# Substitutions in a minibinder against a DUF2202 domain

The binder covered a helical surface of the DUF2202 domain-containing protein from Methylacidimicrobium tartarophylax, where small and hydrophobic residues lay among charged side chains. The target sequence may represent a single domain of that protein. All structures and outcomes here were computed, and none was checked by experiment.

Target sequence: MPIGAIGKDFEITDTQPLTEAERQGLAEALDDEYKTRATYARVIEDFGGVRAFVNIVEAEKRYISALLGLFERYDIAPPSDRWTGAPPRFLSLLEACNKAVQAETDNVAIYDRVLKTSTRADILSVYHAWREASLDRHLPAFRRCAERKGQ

Starting binder, 73 residues: MSEEEKKKDKKKLVELMKKRAKKLLPKLPPQDRDILEFAYEAFVNAPLDEYRKRFKLLFELVKEFEEEVEKKR

Co-folded model of the target and the binder:
């Protein structure tokens, strides 16, 4: 084997720089998750440990860790967390549940867009997992929350 | 492929990747563990009309991480 062929295996290492669209997609995803985490944590602080908010804010921490892992893998700077310290507040738990339904709906829309920006297995896998979590688990949980509190 | 055949095939692939991921996870740094766990979740929870595509992504990712682990000293 020629020695020069060994030194040109960029696709094997998968260390090629992200496109601007990929970088912007990751940045948009992370900013949204910082917002969601901060919002749900504030609801818990204000209204107590409602199960949907407690469970989903814990899942948010793991997802943010995965997103930060992607920034590290591709050697790009993540956006700063602009939401801790200034999250939205709500007048009632019913209002919070309704807004959480909206937030998770908006999450699904974000991931529908950012899934189109990349073909990379690590990025696509993380986007798919969270989009499906929002659609199939978080939305129903917050809808149930809204139903119970609207009584 | 019938819906029942797809469920059976998916279950087989889930067990295959579970074994491979279990071996790999303790060798990864914490953030990479989260990435792999989410990739496995995306496959396990994939709709029946998408599970093969999710499997391909998970398989590629597992190979990537295995190579990275092997290259570290």
């Amino acid at each position: 084997m020629p020695i020069g062929a060994i030194g040109k295996d960029f696709e094997i290492t998968d260390t090629q720089p992200l496109t601007e669209a990929e970088r912007q997609g990751l940045a948009e995803a992370l900013d949204d998750e910082y917002k969601t985490r901060a919002t749900y944590a504030r609801v818990i602080e204000d209204f107590g440990g409602v199960r949907a908010f407690v469970n989903i804010v814990e899942a948010e921490k793991r997802y943010i860790s995965a997103l930060l892992g992607l920034f590290e893998r591709y050697d790009i700077a993540p956006p700063s967390d602009r939401w801790t310290g200034a999250p939205p507040r709500f007048l009632s738990l019913l209002e919070a549940c309704n807004k959480a339904v909206q937030a998770e709906t908006d999450n699904v829309a974000i991931y529908d867009r950012v899934l189109k920006t990349s073909t990379r297995a690590d990025i696509l896998s993380v986007y798919h997992a969270w989009r499906e979590a929002s659609l199939d688990r978080h939305l129903p949980a917050f809808r149930r929350c809204a139903e119970r509190k609207g009584q | 492929m019938s819906e029942e055949e797809k469920k059976k095939d998916k279950k087989k692939l889930v067990e295959l990747m579970k074994k491979r991921a279990k071996k790999l996870l303790p060798k990864l740094p914490p953030q990479d563990r989260d990435i792999l766990e989410f990739a496995y979740e995306a496959f396990v929870n994939a709709p029946l009309d998408e599970y093969r595509k999710r499997f391909k992504l998970l398989f590629e990712l597992v190979k990537e991480f295995e190579e990275e682990v092997e290259k570290k000293r």

In the starting model, the binder's second helix laid I35 against target A66, G69, L70 and V126, and F38 against target R62, Y63, A66, A129 and W130. Its third helix placed R54 at target H128 and E132, with L57 and L61 near target A121 and D122. Each mutant was made from, and compared with, the best design up to that point, called the parent.

## A46->V

The A46->V mutant showed much poorer predicted binding. Binder A46 sat in a loop and had no stable contact with the target, yet with valine there the complex could not be modelled with confidence. Contacts did not explain the loss. One possibility is that the branched side chain disturbed the loop that positioned the binding helices. The starting design remained the parent.

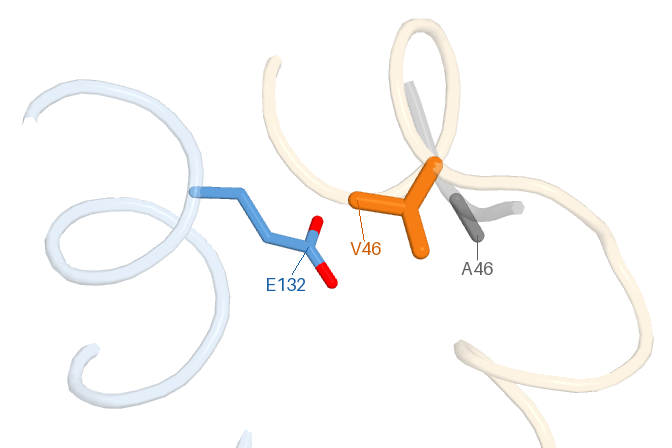
A46->V laid onto the parent's pose near target E132, with the old side chain in gray, the new one in orange and target residues in blue. In every panel, a dashed line is a polar contact in that particular model; some don't hold up in repeat predictions, and the text doesn't count them.

## I35->D

The binder with I35->D was expected to bind far less avidly than the parent. On the second helix, I35 had rested on the nonpolar patch formed by target A66, G69, L70 and V126, whereas the mutant yielded no reliable binding arrangement. Aspartate probably failed to cover this patch and would have been costly to bury without a partner for its charge. Isoleucine was kept.

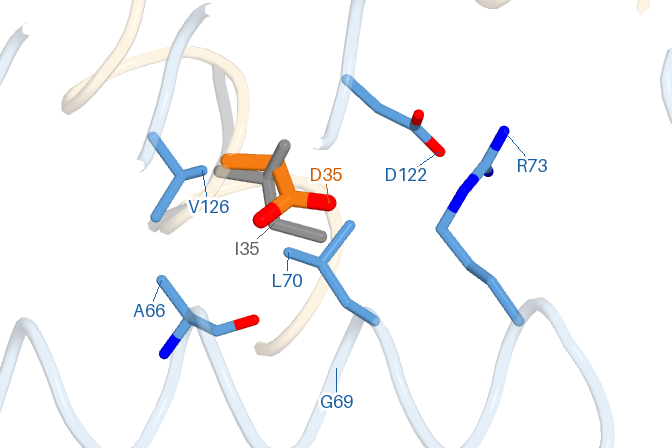
I35->D superimposed on the parent's pose, with target A66, G69, L70, R73, D122 and V126.

## A42->S

Predicted binding improved after A42->S. Alanine, on the second helix, had lain against target H128 and A129, and serine touched the same residues, so the contacts offered no clear reason for the gain. Serine may have suited the site by adding polarity with little extra bulk, although no hydrogen bond to the target appeared. This mutant became the parent.

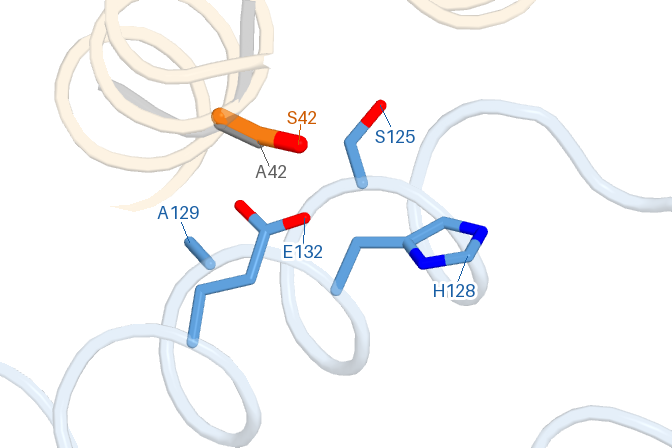
A42->S beside target S125, H128, A129 and E132.

## E41->D

Against the target, E41->D made for a worse binder in the prediction. In the parent, E41 on the second helix only grazed target R137, and aspartate made no lasting contact at all. The charge was preserved, but the side chain was a methylene shorter and presumably too short to reach the arginine. Aspartate's lower helix propensity may also have contributed. E41 was retained.

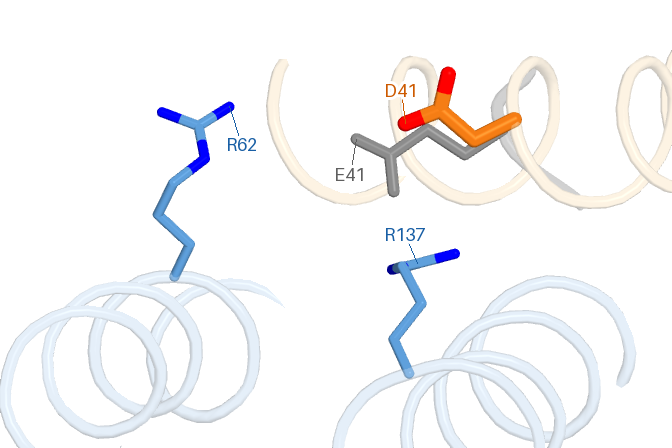
E41->D with target R62 and R137.

## I35->L

The I35->L mutant showed sharply poorer binding in the model. Of the target residues that isoleucine had covered, leucine kept L70 and lost A66, G69 and V126. These side chains are equal in size and similarly hydrophobic, but isoleucine branches closer to the backbone. The patch therefore seemed to require a particular shape as well as nonpolar character. The parent was unchanged.

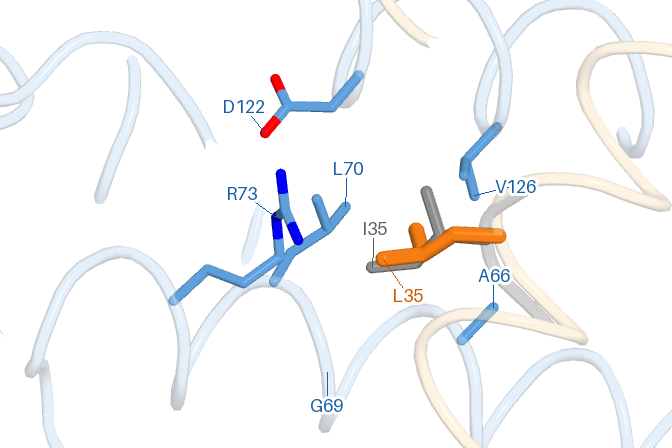
I35->L among target A66, G69, L70, R73, D122 and V126.

## L57->V

With L57->V, the binder was predicted to bind less avidly than the parent. L57, on the third helix, had leaned on target A121 and L124. Valine kept both and added S125, while contacts shifted elsewhere. Binder D32 gained a salt bridge to target R73, I35 reached target D122, and L61 reached target A121. Meanwhile, binder Q31 lost target L68, D34 lost target A66, and I35 lost target G69.

The shorter side chain may have let the binder settle differently, at the expense of the second helix's fit. The substitution was dropped.

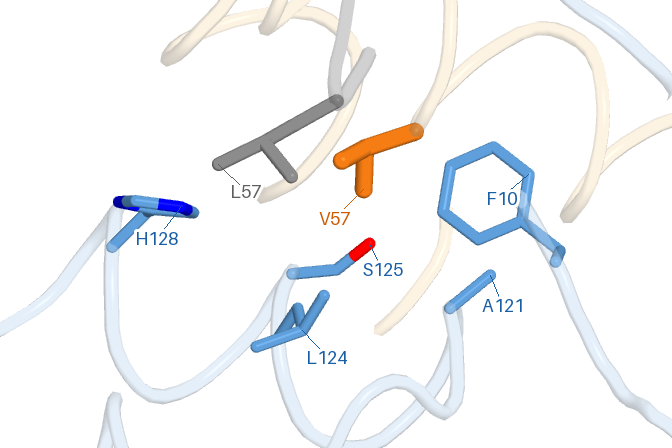
L57->V with target F10, A121, L124, S125 and H128.

## L61->Y

Modelled binding deteriorated severely after L61->Y. Leucine on the third helix had sat against target D122, and with tyrosine no dependable pose emerged. A likely explanation is that the helix ran too close to the target here to accommodate an aromatic ring. The parent kept L61.

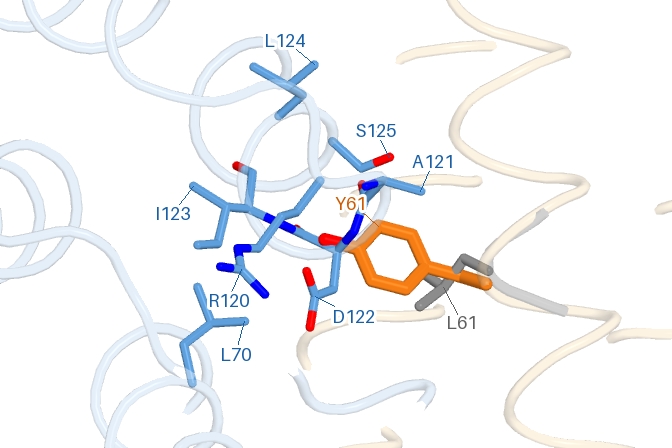
L61->Y overlaid on the parent's pose, with target L70, R120, A121, D122, I123, L124 and S125.

## I35->W

I35->W made for a far worse binder by prediction. Isoleucine's fit against target A66, G69, L70 and V126 gave way to a complex with no trustworthy geometry. The indole was probably too large for the space. Together with the aspartate and leucine mutants, this suggested a site selective for size, shape and polarity alike, and I35 stayed.

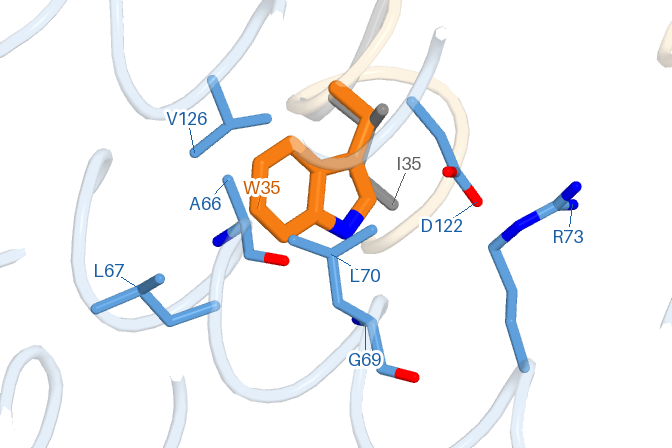
I35->W placed on the parent's pose, with target A66, L67, G69, L70, R73, D122 and V126.

## Q31->R

The Q31->R mutant showed better predicted binding. Glutamine on the second helix had lain across target L68 and G69. Arginine preserved that packing and added a salt bridge to target E72. Its long aliphatic stem could cover the same surface while its charged tip met the carboxylate, which plausibly accounted for the gain. The new parent carried both S42 and R31.

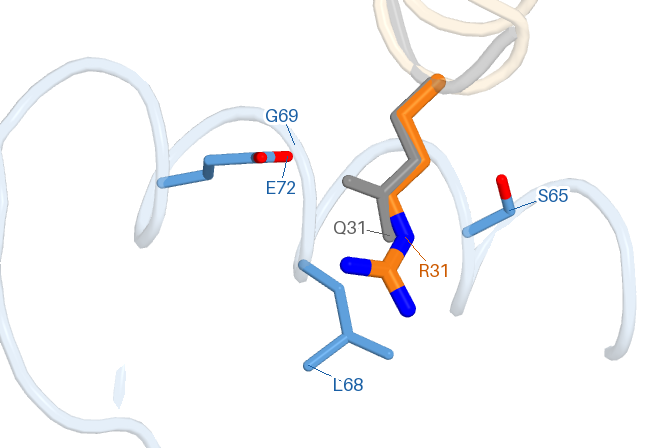
Q31->R beside target S65, L68, G69 and E72.

## F59->V

The binder with F59->V was expected to bind about as avidly as the parent. Position 59 belonged to the third helix, and neither phenylalanine nor valine engaged the target consistently, which fitted the lack of effect. This did not establish whether the binder's own stability would tolerate losing the ring. The substitution was not carried forward.

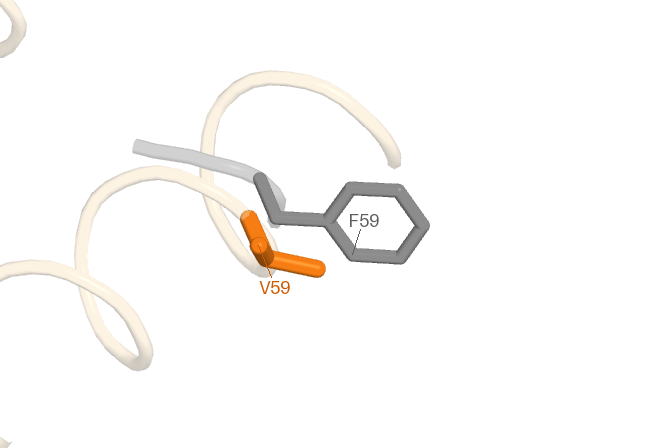
F59->V, with no target residue near enough to be drawn.

## K71->R

Computed binding remained comparable after K71->R. Near the end of the third helix, neither lysine nor arginine held a steady contact with the target. The exchange conserved the positive charge and apparently gave the interface nothing new, so K71 was left in place.

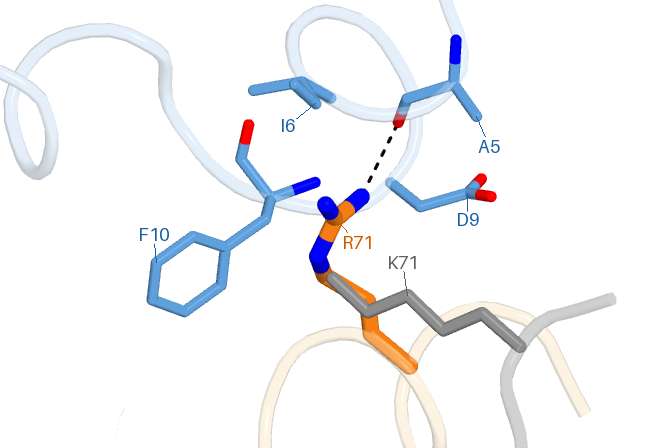
K71->R with target A5, I6, D9 and F10.

## L61->V

Against the target, L61->V made for a better predicted binder. Leucine had touched target D122, whereas valine touched both A121 and D122. Elsewhere, binder F38 picked up target V126 as I35 let go of it, and binder S42 gained target S125.

The compact side chain may have allowed the helices to seat more closely, a reading consistent with the large loss for tyrosine at this position. The same leucine-to-valine exchange had been unfavorable at position 57, so the benefit appeared to be local. V61 joined R31 and S42 in the parent.

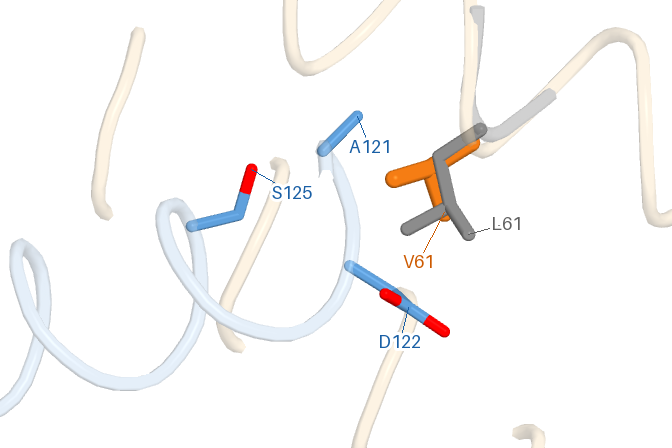
L61->V against target A121, D122 and S125.

## R31->E

The R31->E mutant showed poorer predicted binding. Arginine had packed against target L68 and G69 and paired with E72. Glutamate kept only the G69 contact and put a negative charge close to E72. Both lost packing and repulsion probably contributed, supporting the idea that arginine's advantage over glutamine came from its charge. R31 was retained.

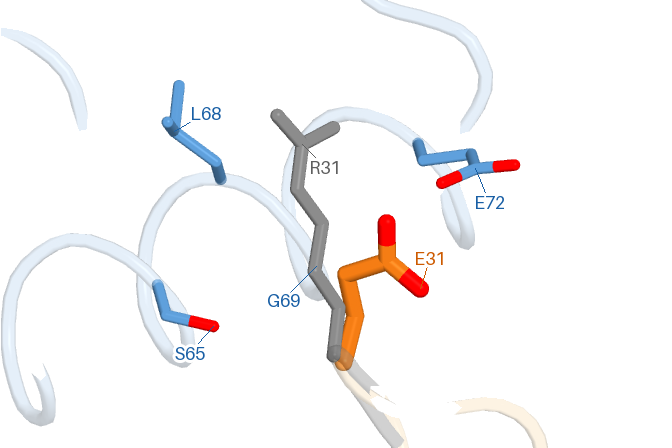
R31->E near target S65, L68, G69 and E72.

## S42->H

With S42->H, the binder was expected to bind less avidly than the parent. Serine had by then been resting on target S125 and A129. Histidine instead contacted target H128 and A129 and formed a hydrogen bond to E132. Binder R31 also gained target S65 and I35 regained target V126, but binder R54 lost both its hydrogen bond and its packing with target H128.

The imidazole may have crowded R54 away from H128, costing more than the new contacts returned. Serine stayed.

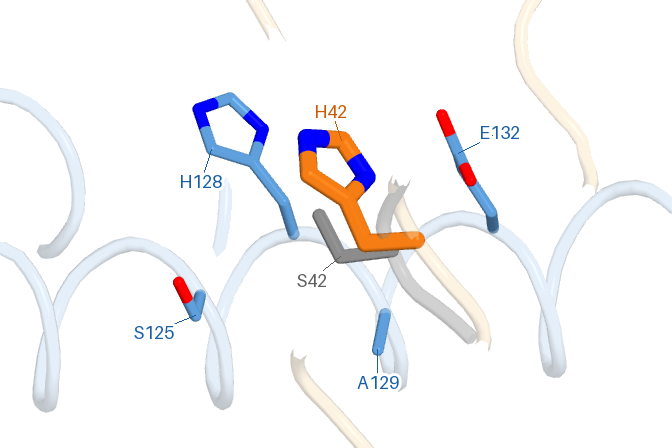
S42->H among target S125, H128, A129 and E132.

## E37->Q

Predicted binding remained comparable after E37->Q. In the parent, E37 on the second helix made only marginal contact with target R62, while glutamine formed a hydrogen bond to it. That bond may simply have offset the loss of a weak charge attraction. The parent kept E37.

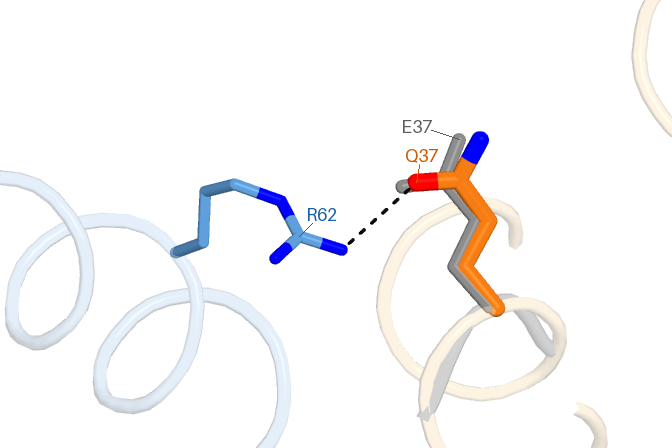
E37->Q beside target R62.

## D34->N

D34->N made for an essentially unchanged binder in the model. Aspartate on the second helix had hydrogen-bonded to target S65 and packed against S65 and A66. Asparagine preserved the hydrogen bond and the A66 contact, though not the packing on S65. A short polar side chain seemed sufficient here, with or without a charge. The substitution was not adopted.

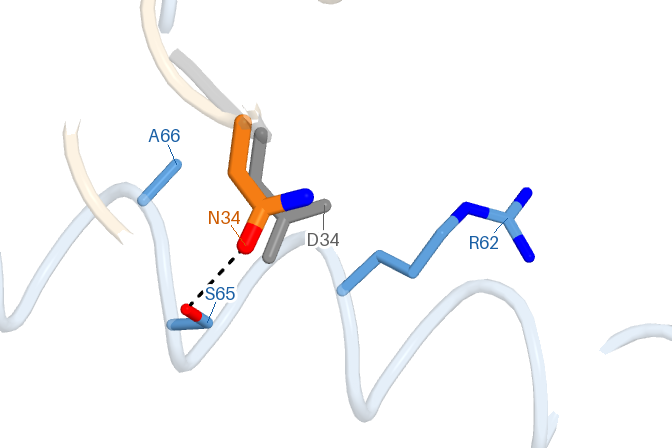
D34->N with target R62, S65 and A66.

## The final design

The best design combined Q31->R + A42->S + L61->V. It was predicted to bind far better than the starting design, and its interface was modelled with confidence.

Final binder: MSEEEKKKDKKKLVELMKKRAKKLLPKLPPRDRDILEFAYESFVNAPLDEYRKRFKLLFEVVKEFEEEVEKKR

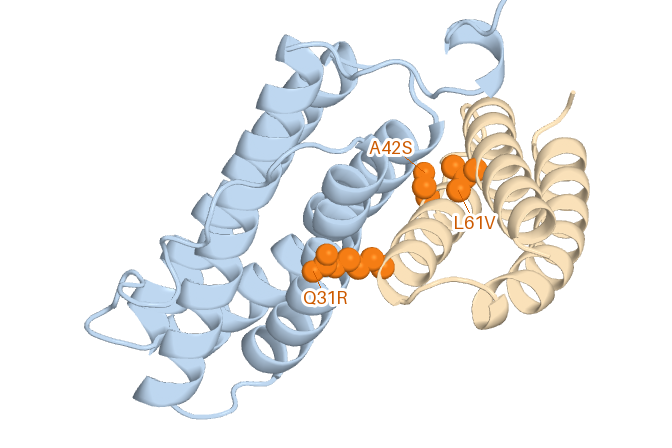
The whole final complex, with the target in pale blue, the binder in pale orange and the side chains that differ from the start as orange spheres.

## What the predictions favored at this surface

The predictions favored a closely fitted nonpolar center. Binder position 35 needed isoleucine over target A66, G69 and L70, and even leucine was a poor replacement. Beside it, F38 spanned target R62, Y63, A66, V126, A129 and W130, although it was never varied. Along the target helix running from A121 to E132, the preferred binder residues were a small serine at 42, leucine at 57 and a compact valine at 61.

Around that center, the models favored complementary charges, most clearly arginine at binder position 31 opposite target E72, and the longer glutamate over aspartate at 41. Binder R54 engaged target H128 and E132, while binder D32, E64 and E68 paired with target R73, though none of these was tested by substitution. Positions 34 and 37 accepted neutral amides, and the changes at 59 and 71 made little difference.

The changes to avoid, on these predictions, were charge or altered shape at binder position 35, bulky rings at 42 and 61, shortening at 41 and 57, an acid facing target E72, and valine at loop position 46.